Mutations of a nanobody against a YlxR family protein from Thermus

The site on this Thermus YlxR family protein poses a mixed chemical problem. Its helices and loops place nonpolar side chains and exposed backbone among acidic residues, so a binder has to cover the former without stripping the latter of water or polar partners. All structures and outcomes described here came from computation, not measurement.

Target sequence: MKHVPIRMCVACRRRRPKGELLRILLTADGFQLDPSGKLPGRGAYVCPDSPECWQEKKLRRFAGSRAKALSEALIALLGGMDGQSTHLPAG

Starting nanobody: QVQLQESGGGLVQAGGSLRLSCAASGTISSIYFMGWYRQAPGKQREWVAGIISSGTTAYADFVKGRFTISRDNAKNTVFLQMNSLKPEDTAVYYCNRNSGGRPWGYGPWGKGTQVTVSS

Computed backbone of the complex, before any changes:
């Protein structure tokens, strides 16, 4: 039986299979979006299919002063995805 | 179901400006994401700019600094102000929305509005 890891979205707090979520790495003064899920380090997660989760206000508790930049990056990555998008891995 | 219609395109010389409009048939306050996209002949459609309901905007690297996306909820309209236009910006421009679901996807594409930038 395949293990399906569960993670919580930092914006809406909904629990979902890890493969359904977009991974984010916070760094000392920034962040890195990790759609492949393969970058090393401690990750957080956000719903890629719910634009209300990309709002700066909903990201502020997680990202602090970086919430505006994170919101902009999510919009750029996820608003551009269709037909050519990085496929999210199954969990 | 919200329907979107693009307008405001035209022929303009390089360095010029255009303002595109994306008019909605219903209220846009229920749409969490609106985006502008473009497609040049022989190329795939590409994202240009996006705005979410909170007012946060983002832009593709190739247009940042020259274009501004905005929305007017009272008019049910999203705008793309395009300044310092280049011949490379020649394309049909589309607006669309992404209301969620799996896989991620857009609503139906409209006819778009042609932007032609001459040198």
């Amino acid at each position: 039986m395949k293990h399906v890891p569960i993670r919580m979205c930092v914006a809406c707090r909904r629990r979902r299979p890890k493969g359904e979520l977009l991974r984010i790495l916070l760094t000392a003064d920034g962040f890195q979006l990790d759609p492949s899920g393969k970058l090393p380090g401690r990750g957080a997660y956000v719903c890629p299919d719910s634009p209300e989760c990309w709002q700066e206000k909903k990201l502020r508790r997680f990202a602090g002063s970086r919430a505006k930049a994170l919101s902009e990056a999510l919009i750029a990555l996820l608003g551009g995805m269709d037909g050519q998008s990085t496929h999210l891995p199954a969990g | 179901q919200v329907q979107l219609q693009e307008s405001g395109g035209g022929l303009v010389q390089a360095g010029g400006s255009l303002r595109l409009s994306c008019a909605a048939s219903g209220t846009i306050s229920s749409i969490y994401f609106m985006g502008w996209y473009r497609q040049a002949p022989g190329k795939q459609r590409e994202w240009v700019a996006g705005i979410i309901s909170s007012g946060t905007t983002a832009y593709a690297d190739f247009v940042k600094g020259r274009f501004t996306i905005s929305r007017d909820n009272a008019k049910n309209t999203v705008f793309l102000q395009m300044n310092s236009l280049k011949p490379e910006d020649t394309a049909v421009y589309y607006c669309n929305r992404n209301s969620g679901g799996r896989p991620w996807g857009y609503g139906p594409w409209g006819k778009g509005t042609q932007v032609t930038v001459s040198s």

Residues are numbered sequentially along each chain, without an antibody numbering scheme. All mutations were in the binder, and each design was compared with its parent, the best design up to that point.

Design 1. Ser54 in CDR2 was mutated to Leu and Arg102 in CDR3 to Gly. Ser54 had rested against target Gln55, and Arg102 had formed salt bridges with target Glu20 and Asp49. After these mutations, the predicted affinity was much lower. No reliable binding arrangement emerged, so the loss could not be traced to either position.

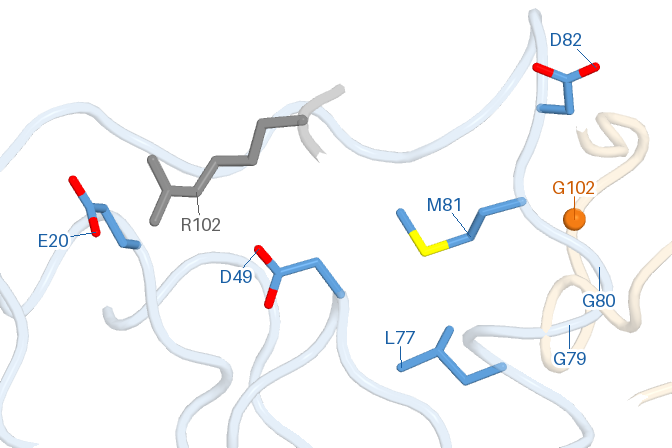
Arg102 to Gly, superposed near target Glu20 and Asp49, with the old side chain gray, the new one orange and target residues blue. The close-ups each come from a single predicted structure, whose polar contacts are dashed; the text goes by what most predictions agree on, which may be fewer bonds.

Design 2. Ser53 to Arg was combined with Ser54 to His. Both CDR2 serines had met target Gln55, Ser53 only lightly. For this variant, binding was expected to be weaker than the parent's. Its placement was uncertain, but two large side chains may have crowded a turn that lay close to the target.

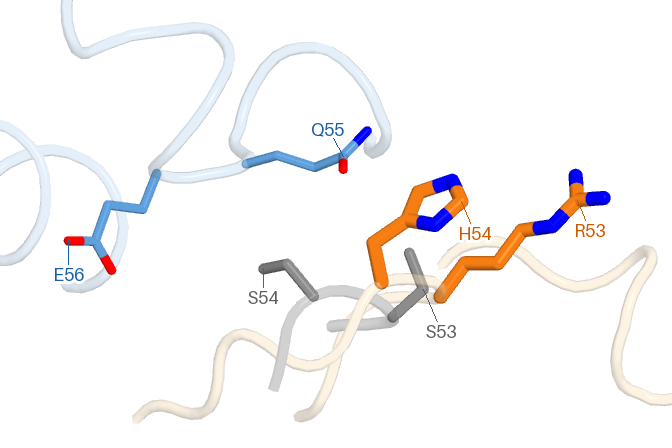
Ser53 to Arg and Ser54 to His, with target Gln55 and Glu56.

Design 3. Phe33 in CDR1 was mutated to Tyr and Gly101 in CDR3 to Arg. Phe33 had covered a largely nonpolar patch of target Pro51, Trp54, Ile75 and Gly79, while Gly101 had grazed target Asp49. With both mutations, the complex was predicted to be more stable, and this design became the parent. Tyr33 covered the same patch and Arg101 found no lasting partner, so the contacts did not explain the gain. Added positive charge near an acidic surface may have contributed.

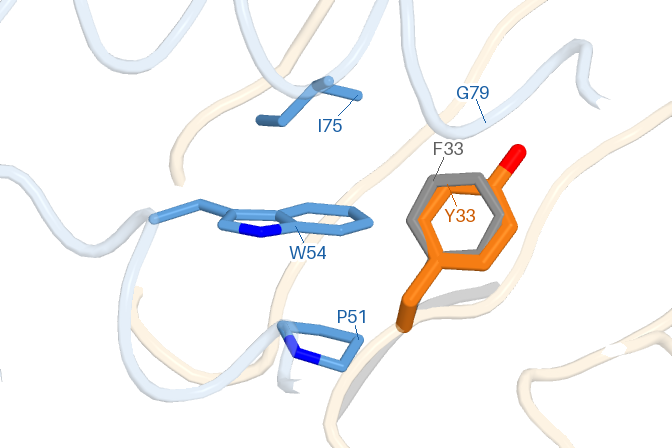
Phe33 to Tyr, with target Pro51, Trp54, Ile75 and Gly79.

Design 4. Tyr32 to Phe was paired with Thr56 to Phe. Tyr32 in CDR1 had lain against target Pro51 and Glu52, and Thr56 in CDR2 against target Glu72 and Ile75. These mutations strongly disfavored binding in the model, which gave no dependable pose. A bulky ring replacing threonine against the target helix seemed a likelier cause than the lost hydroxyl at position 32.

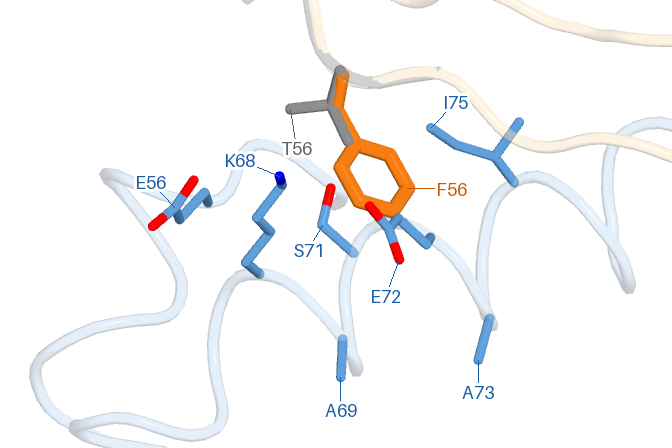
Thr56 to Phe, superposed near target Glu56, Ser71, Glu72 and Ile75.

Design 5. In CDR3, Asn98 was mutated to Leu and Arg102 to Ile. Asn98 had touched target Pro51. Arg102 had contacted target Asp49 and paired with Glu20, but lay near the target's Arg14 and Arg16. On this prediction, binding would be about the same, and the parent was kept. Leu98 met target Trp54, while Ile102 made no persistent contact. The salt bridge appeared dispensable, perhaps because nearby like charges had offset it.

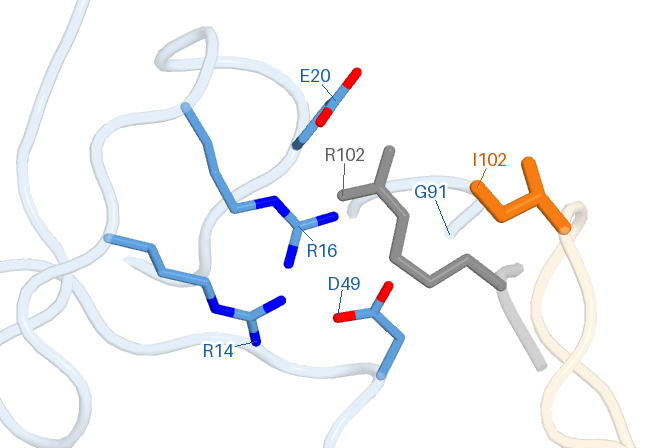
Arg102 to Ile, with target Arg14, Arg16, Glu20 and Asp49.

Design 6. The only mutation was Ile31 to Lys, at a CDR1 position with no stable target contact. It yielded a binder predicted to be tighter, which became the parent. Lys31 lay against target Glu52 and the pose shifted: binder Trp104 gained target Pro48, while binder Tyr32 lost its packing against target Pro51 and Glu52. A long cationic side chain probably suited this acidic edge better than a hydrocarbon, although no salt bridge was evident.

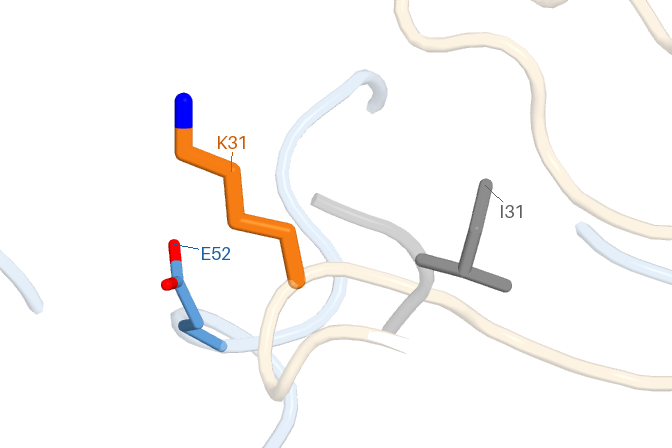
Ile31 to Lys, superposed beside target Glu52.

Design 7. Thr56 was mutated to Ser and Tyr106 in CDR3 to Trp. Thr56 had contacted target Glu72 and Ile75, and Tyr106 target Asp82. After both changes, the computed affinity was essentially the same, and neither was retained. Ser56 only brushed target Glu56, Ser71 and Ile75, whereas Trp106 spread across target Gly79, Met81 and Asp82. The effects may have cancelled, or both may have been small.

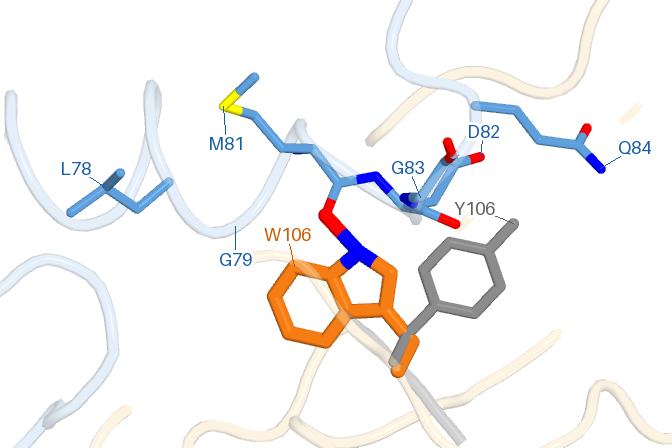
Tyr106 to Trp, with target Gly79, Met81 and Asp82.

Design 8. Tyr32 to Phe was combined with Tyr106 to Glu. Tyr32 now only grazed target Pro51, and Tyr106 rested on target Asp82. For this variant, expected binding was on par with the parent's, and the parent stayed. Phe32 kept the light contact, and Glu106 scarcely reached target Asp82. Both positions appeared peripheral, and the tolerance of Phe32 cast further suspicion on Phe56 in design 4.

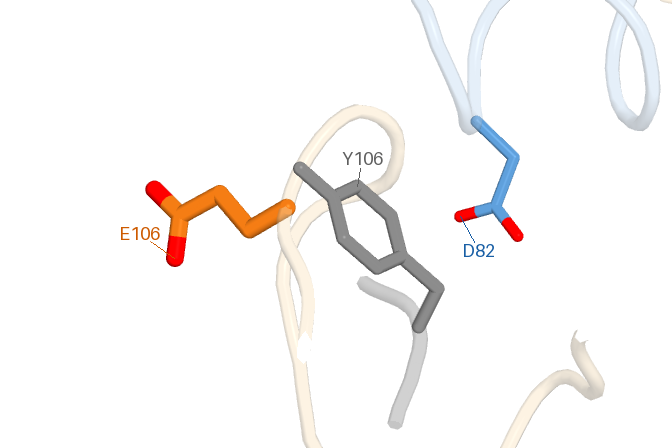
Tyr106 to Glu, superposed beside target Asp82.

Design 9. In CDR1, Ser30 was mutated to Gly and Tyr33 to Lys. Ser30 had no regular partner, whereas Tyr33 covered target Pro51, Trp54, Ile75 and Gly79. With these mutations, the modelled complex was far less stable and could not be positioned reliably. Replacing a flat ring with a flexible, charged chain over nonpolar surface was the probable cause, though Gly30 was not tested alone.

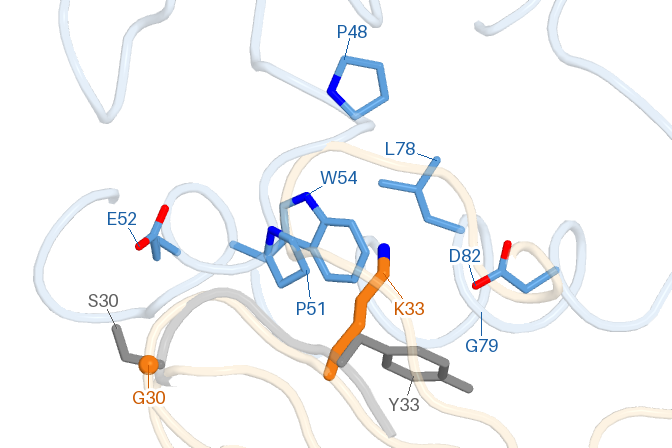
Ser30 to Gly and Tyr33 to Lys, superposed near target Pro51, Trp54 and Gly79.

Design 10. Thr56 to Asn was paired with Ser99 to Tyr. Thr56 had lain against target Glu72 and Ile75, while Ser99 in CDR3 had made no sustained contact. The pair strongly favored predicted binding, and this design became the parent. Asn56 contacted target Gln55 and hydrogen-bonded to the backbone of target Glu56. Tyr99 packed against target Asp49, Pro51 and Trp54 and hydrogen-bonded to the Asp49 backbone. In the shifted pose, binder Gly100 formed a backbone-to-backbone hydrogen bond with target Leu78, and binder Trp109 replaced Tyr106 against target Asp82. Added packing and backbone bonding plausibly explained the gain, but the two mutations were not separated.

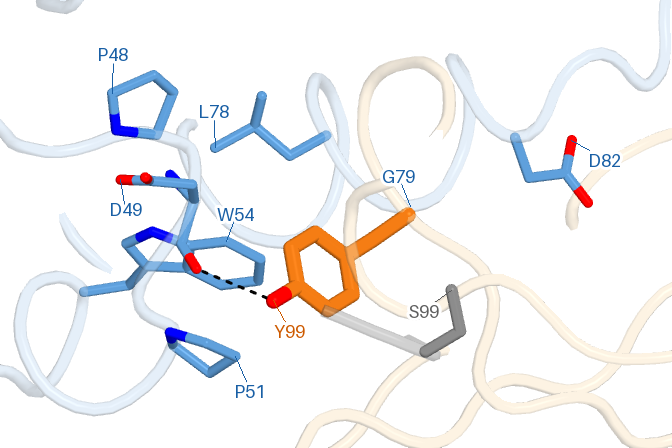
Ser99 to Tyr, superposed near target Asp49, Pro51, Trp54 and Leu78.

Design 11. In CDR2, Asn56 was mutated to Arg and Ala58 to Val. Asn56 had contacted target Gln55 and the Glu56 backbone, and Ala58 had sat against target Glu72, Ile75 and Ala76. On this prediction, binding would be much weaker. No trustworthy pose was obtained. Arginine may have forfeited the backbone bond, or valine may have been too bulky against the helix.

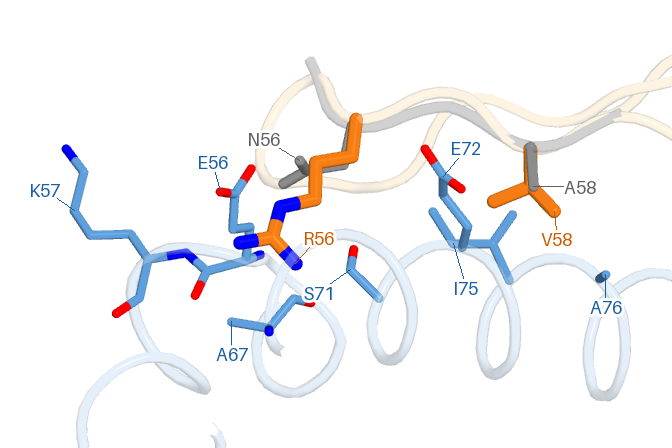
Asn56 to Arg and Ala58 to Val, superposed near target Glu56, Glu72, Ile75 and Ala76.

Design 12. Tyr33 to Trp was combined with Ile51 to Lys. Tyr33 had occupied the nonpolar patch, and Ile51 in CDR2 had no steady partner on the target. These mutations yielded a far looser binder in the model. Trp33 met the same patch and Lys51 stayed unengaged, but the pose moved. Binder Trp104 gained target Met81, binder Trp47 lost target Ile75, and the hydrogen bonds from binder Tyr99 and Gly100 disappeared. The larger ring may have displaced its neighbors, or lysine may have disturbed CDR2.

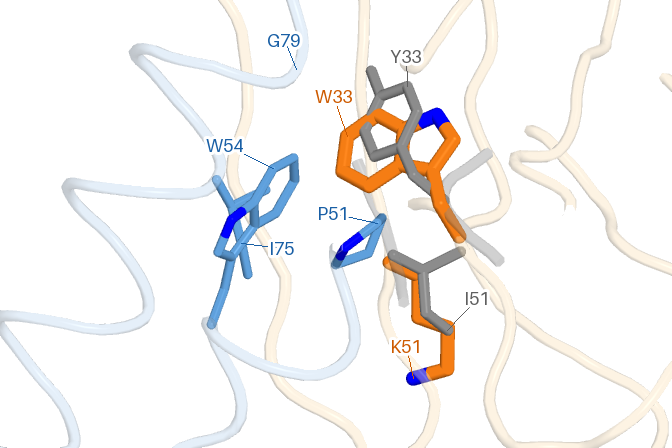
Tyr33 to Trp and Ile51 to Lys, with target Pro51, Trp54, Ile75 and Gly79.

Design 13. Tyr32 was mutated to Trp and Thr57 in CDR2 to Asp. Tyr32 had lightly touched target Pro51, and Thr57 target Glu72 and Ile75. After these mutations, the predicted affinity was about the same, and the parent was kept. Both new residues made the same glancing contacts, suggesting room for a larger ring and a charge at these margins.

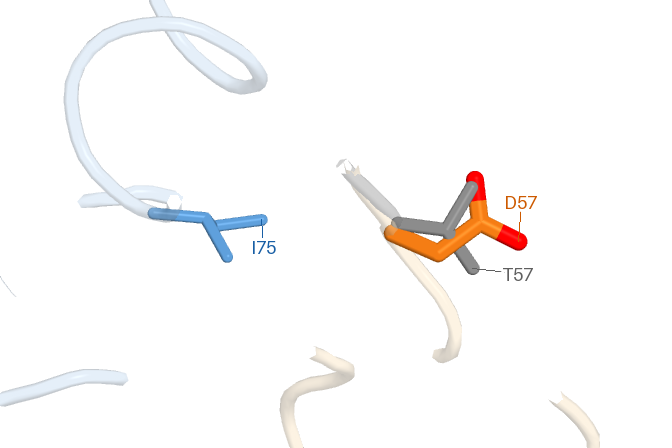
Thr57 to Asp, with target Ile75.

Design 14. In CDR2, Gly50 to Met was paired with Ile52 to His. Gly50 had just reached target Ile75, while Ile52 had nestled among target Pro51, Trp54, Gln55 and Ile75. For this variant, binding was expected to be far weaker than the parent's, and its orientation was unresolved. Methionine may have lacked room, and histidine probably matched the largely nonpolar surroundings poorly.

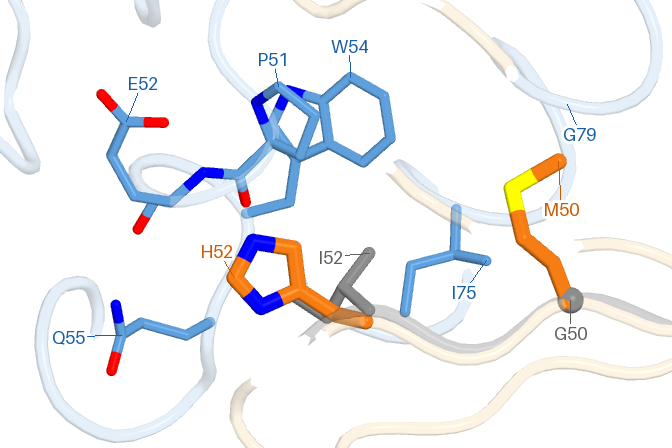
Gly50 to Met and Ile52 to His, superposed near target Pro51, Trp54, Gln55 and Ile75.

Design 15. Tyr33, which covered target Pro51, Trp54, Ile75 and Gly79, was mutated alone to Asn. The resulting complex was predicted to be much less stable. Asn33 still met target Pro51 and Trp54 and hydrogen-bonded to the Ile75 backbone, but no longer packed against Ile75 or Gly79. As the pose shifted, binder Ser30 and Arg101 gained target Glu52 and Asp49, respectively, while binder Lys31, Tyr37 and Trp47 lost packing contacts. The new polar contacts apparently could not replace the ring.

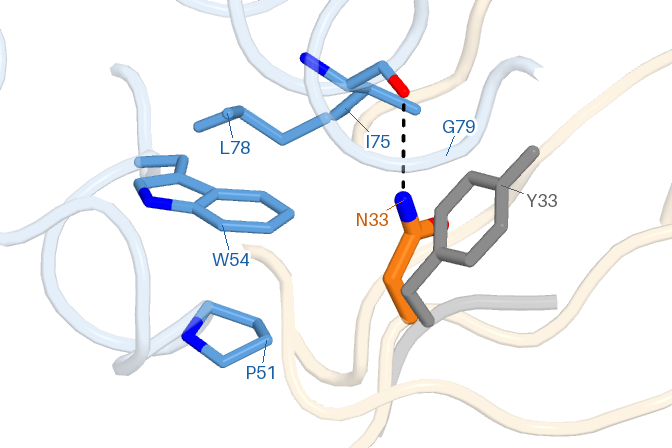
Tyr33 to Asn, with target Pro51, Trp54, Ile75 and Gly79.

Design 16. Gly50 was mutated to Leu and Asn56 to Ile. Gly50 had skimmed target Ile75, and Asn56 had bonded to the backbone of target Glu56. Together they strongly disfavored computed binding, and no convincing pose remained. Leucine may have crowded the helix, and the isoleucine side chain could not form hydrogen bonds.

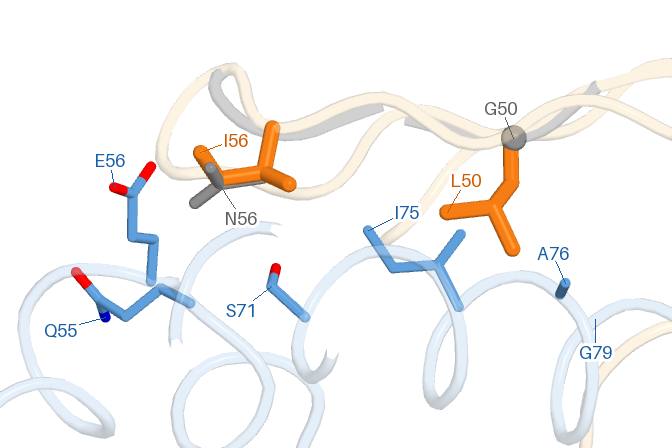
Gly50 to Leu and Asn56 to Ile, superposed near target Gln55, Glu56 and Ile75.

Design 17. Tyr32 to Val was combined with Ile51 to Val. Tyr32 had grazed target Pro51, and Ile51 had made no lasting contact. On this prediction, binding would be weaker. The new residues behaved like the old ones, but binder Trp47 lost target Ile75. The effect was probably indirect, perhaps through poorer support of the binder's loops.

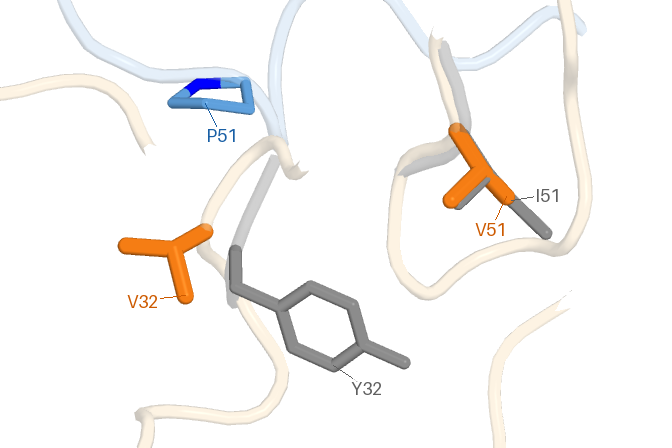
Tyr32 to Val and Ile51 to Val, with target Pro51.

Design 18. Gly50 was mutated to Ile and Ala58 to Leu. Gly50 had lain at the edge of target Ile75, and Ala58 against target Glu72, Ile75 and Ala76. These mutations yielded a much looser predicted binder with no well-defined placement. Every design enlarging either position had fared badly, suggesting a close fit to the helix, although neither was changed alone.

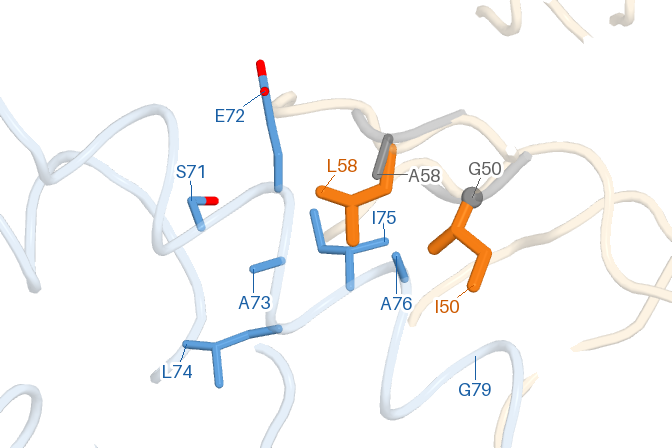
Gly50 to Ile and Ala58 to Leu, superposed near target Glu72, Ile75 and Ala76.

The best binder overall was design 10, which carried Ile31 to Lys, Phe33 to Tyr, Thr56 to Asn, Ser99 to Tyr and Gly101 to Arg. It was predicted to bind far more strongly than the starting nanobody, with a confidently modelled interface.

Final sequence: QVQLQESGGGLVQAGGSLRLSCAASGTISSKYYMGWYRQAPGKQREWVAGIISSGNTAYADFVKGRFTISRDNAKNTVFLQMNSLKPEDTAVYYCNRNYGRRPWGYGPWGKGTQVTVSS

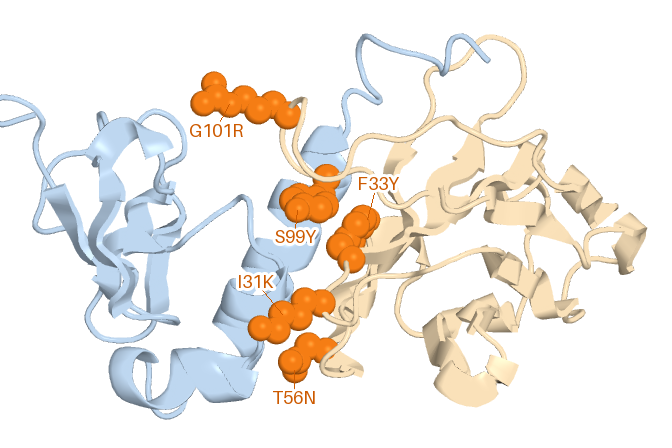
The final complex, with the target pale blue, the binder pale orange and side chains that differ from the start as orange spheres.

The predictions favored a binder that covered target Pro51, Trp54, Ile75 and Gly79 with Tyr33, flanked by nonpolar Ile52 and aromatic Tyr99. Framework Trp47 extended this packing along the target helix. Hydrogen bonds ran to the target backbone, from binder Tyr37, Asn56, Tyr99 and Gly100 to target Gly79, Glu56, Asp49 and Leu78, respectively. Lys31 suited the edge near target Glu52, while binder positions 57, 102 and 106 tolerated substitution, and position 32 accepted other aromatic rings.

The predictions argued most directly against a small polar residue at binder position 33. On the evidence of paired mutations, they also disfavored Lys or Trp there, enlargement of Gly50, Ser54 or Ala58, replacement of Ile51 or Ile52, and bulky side chains at position 56.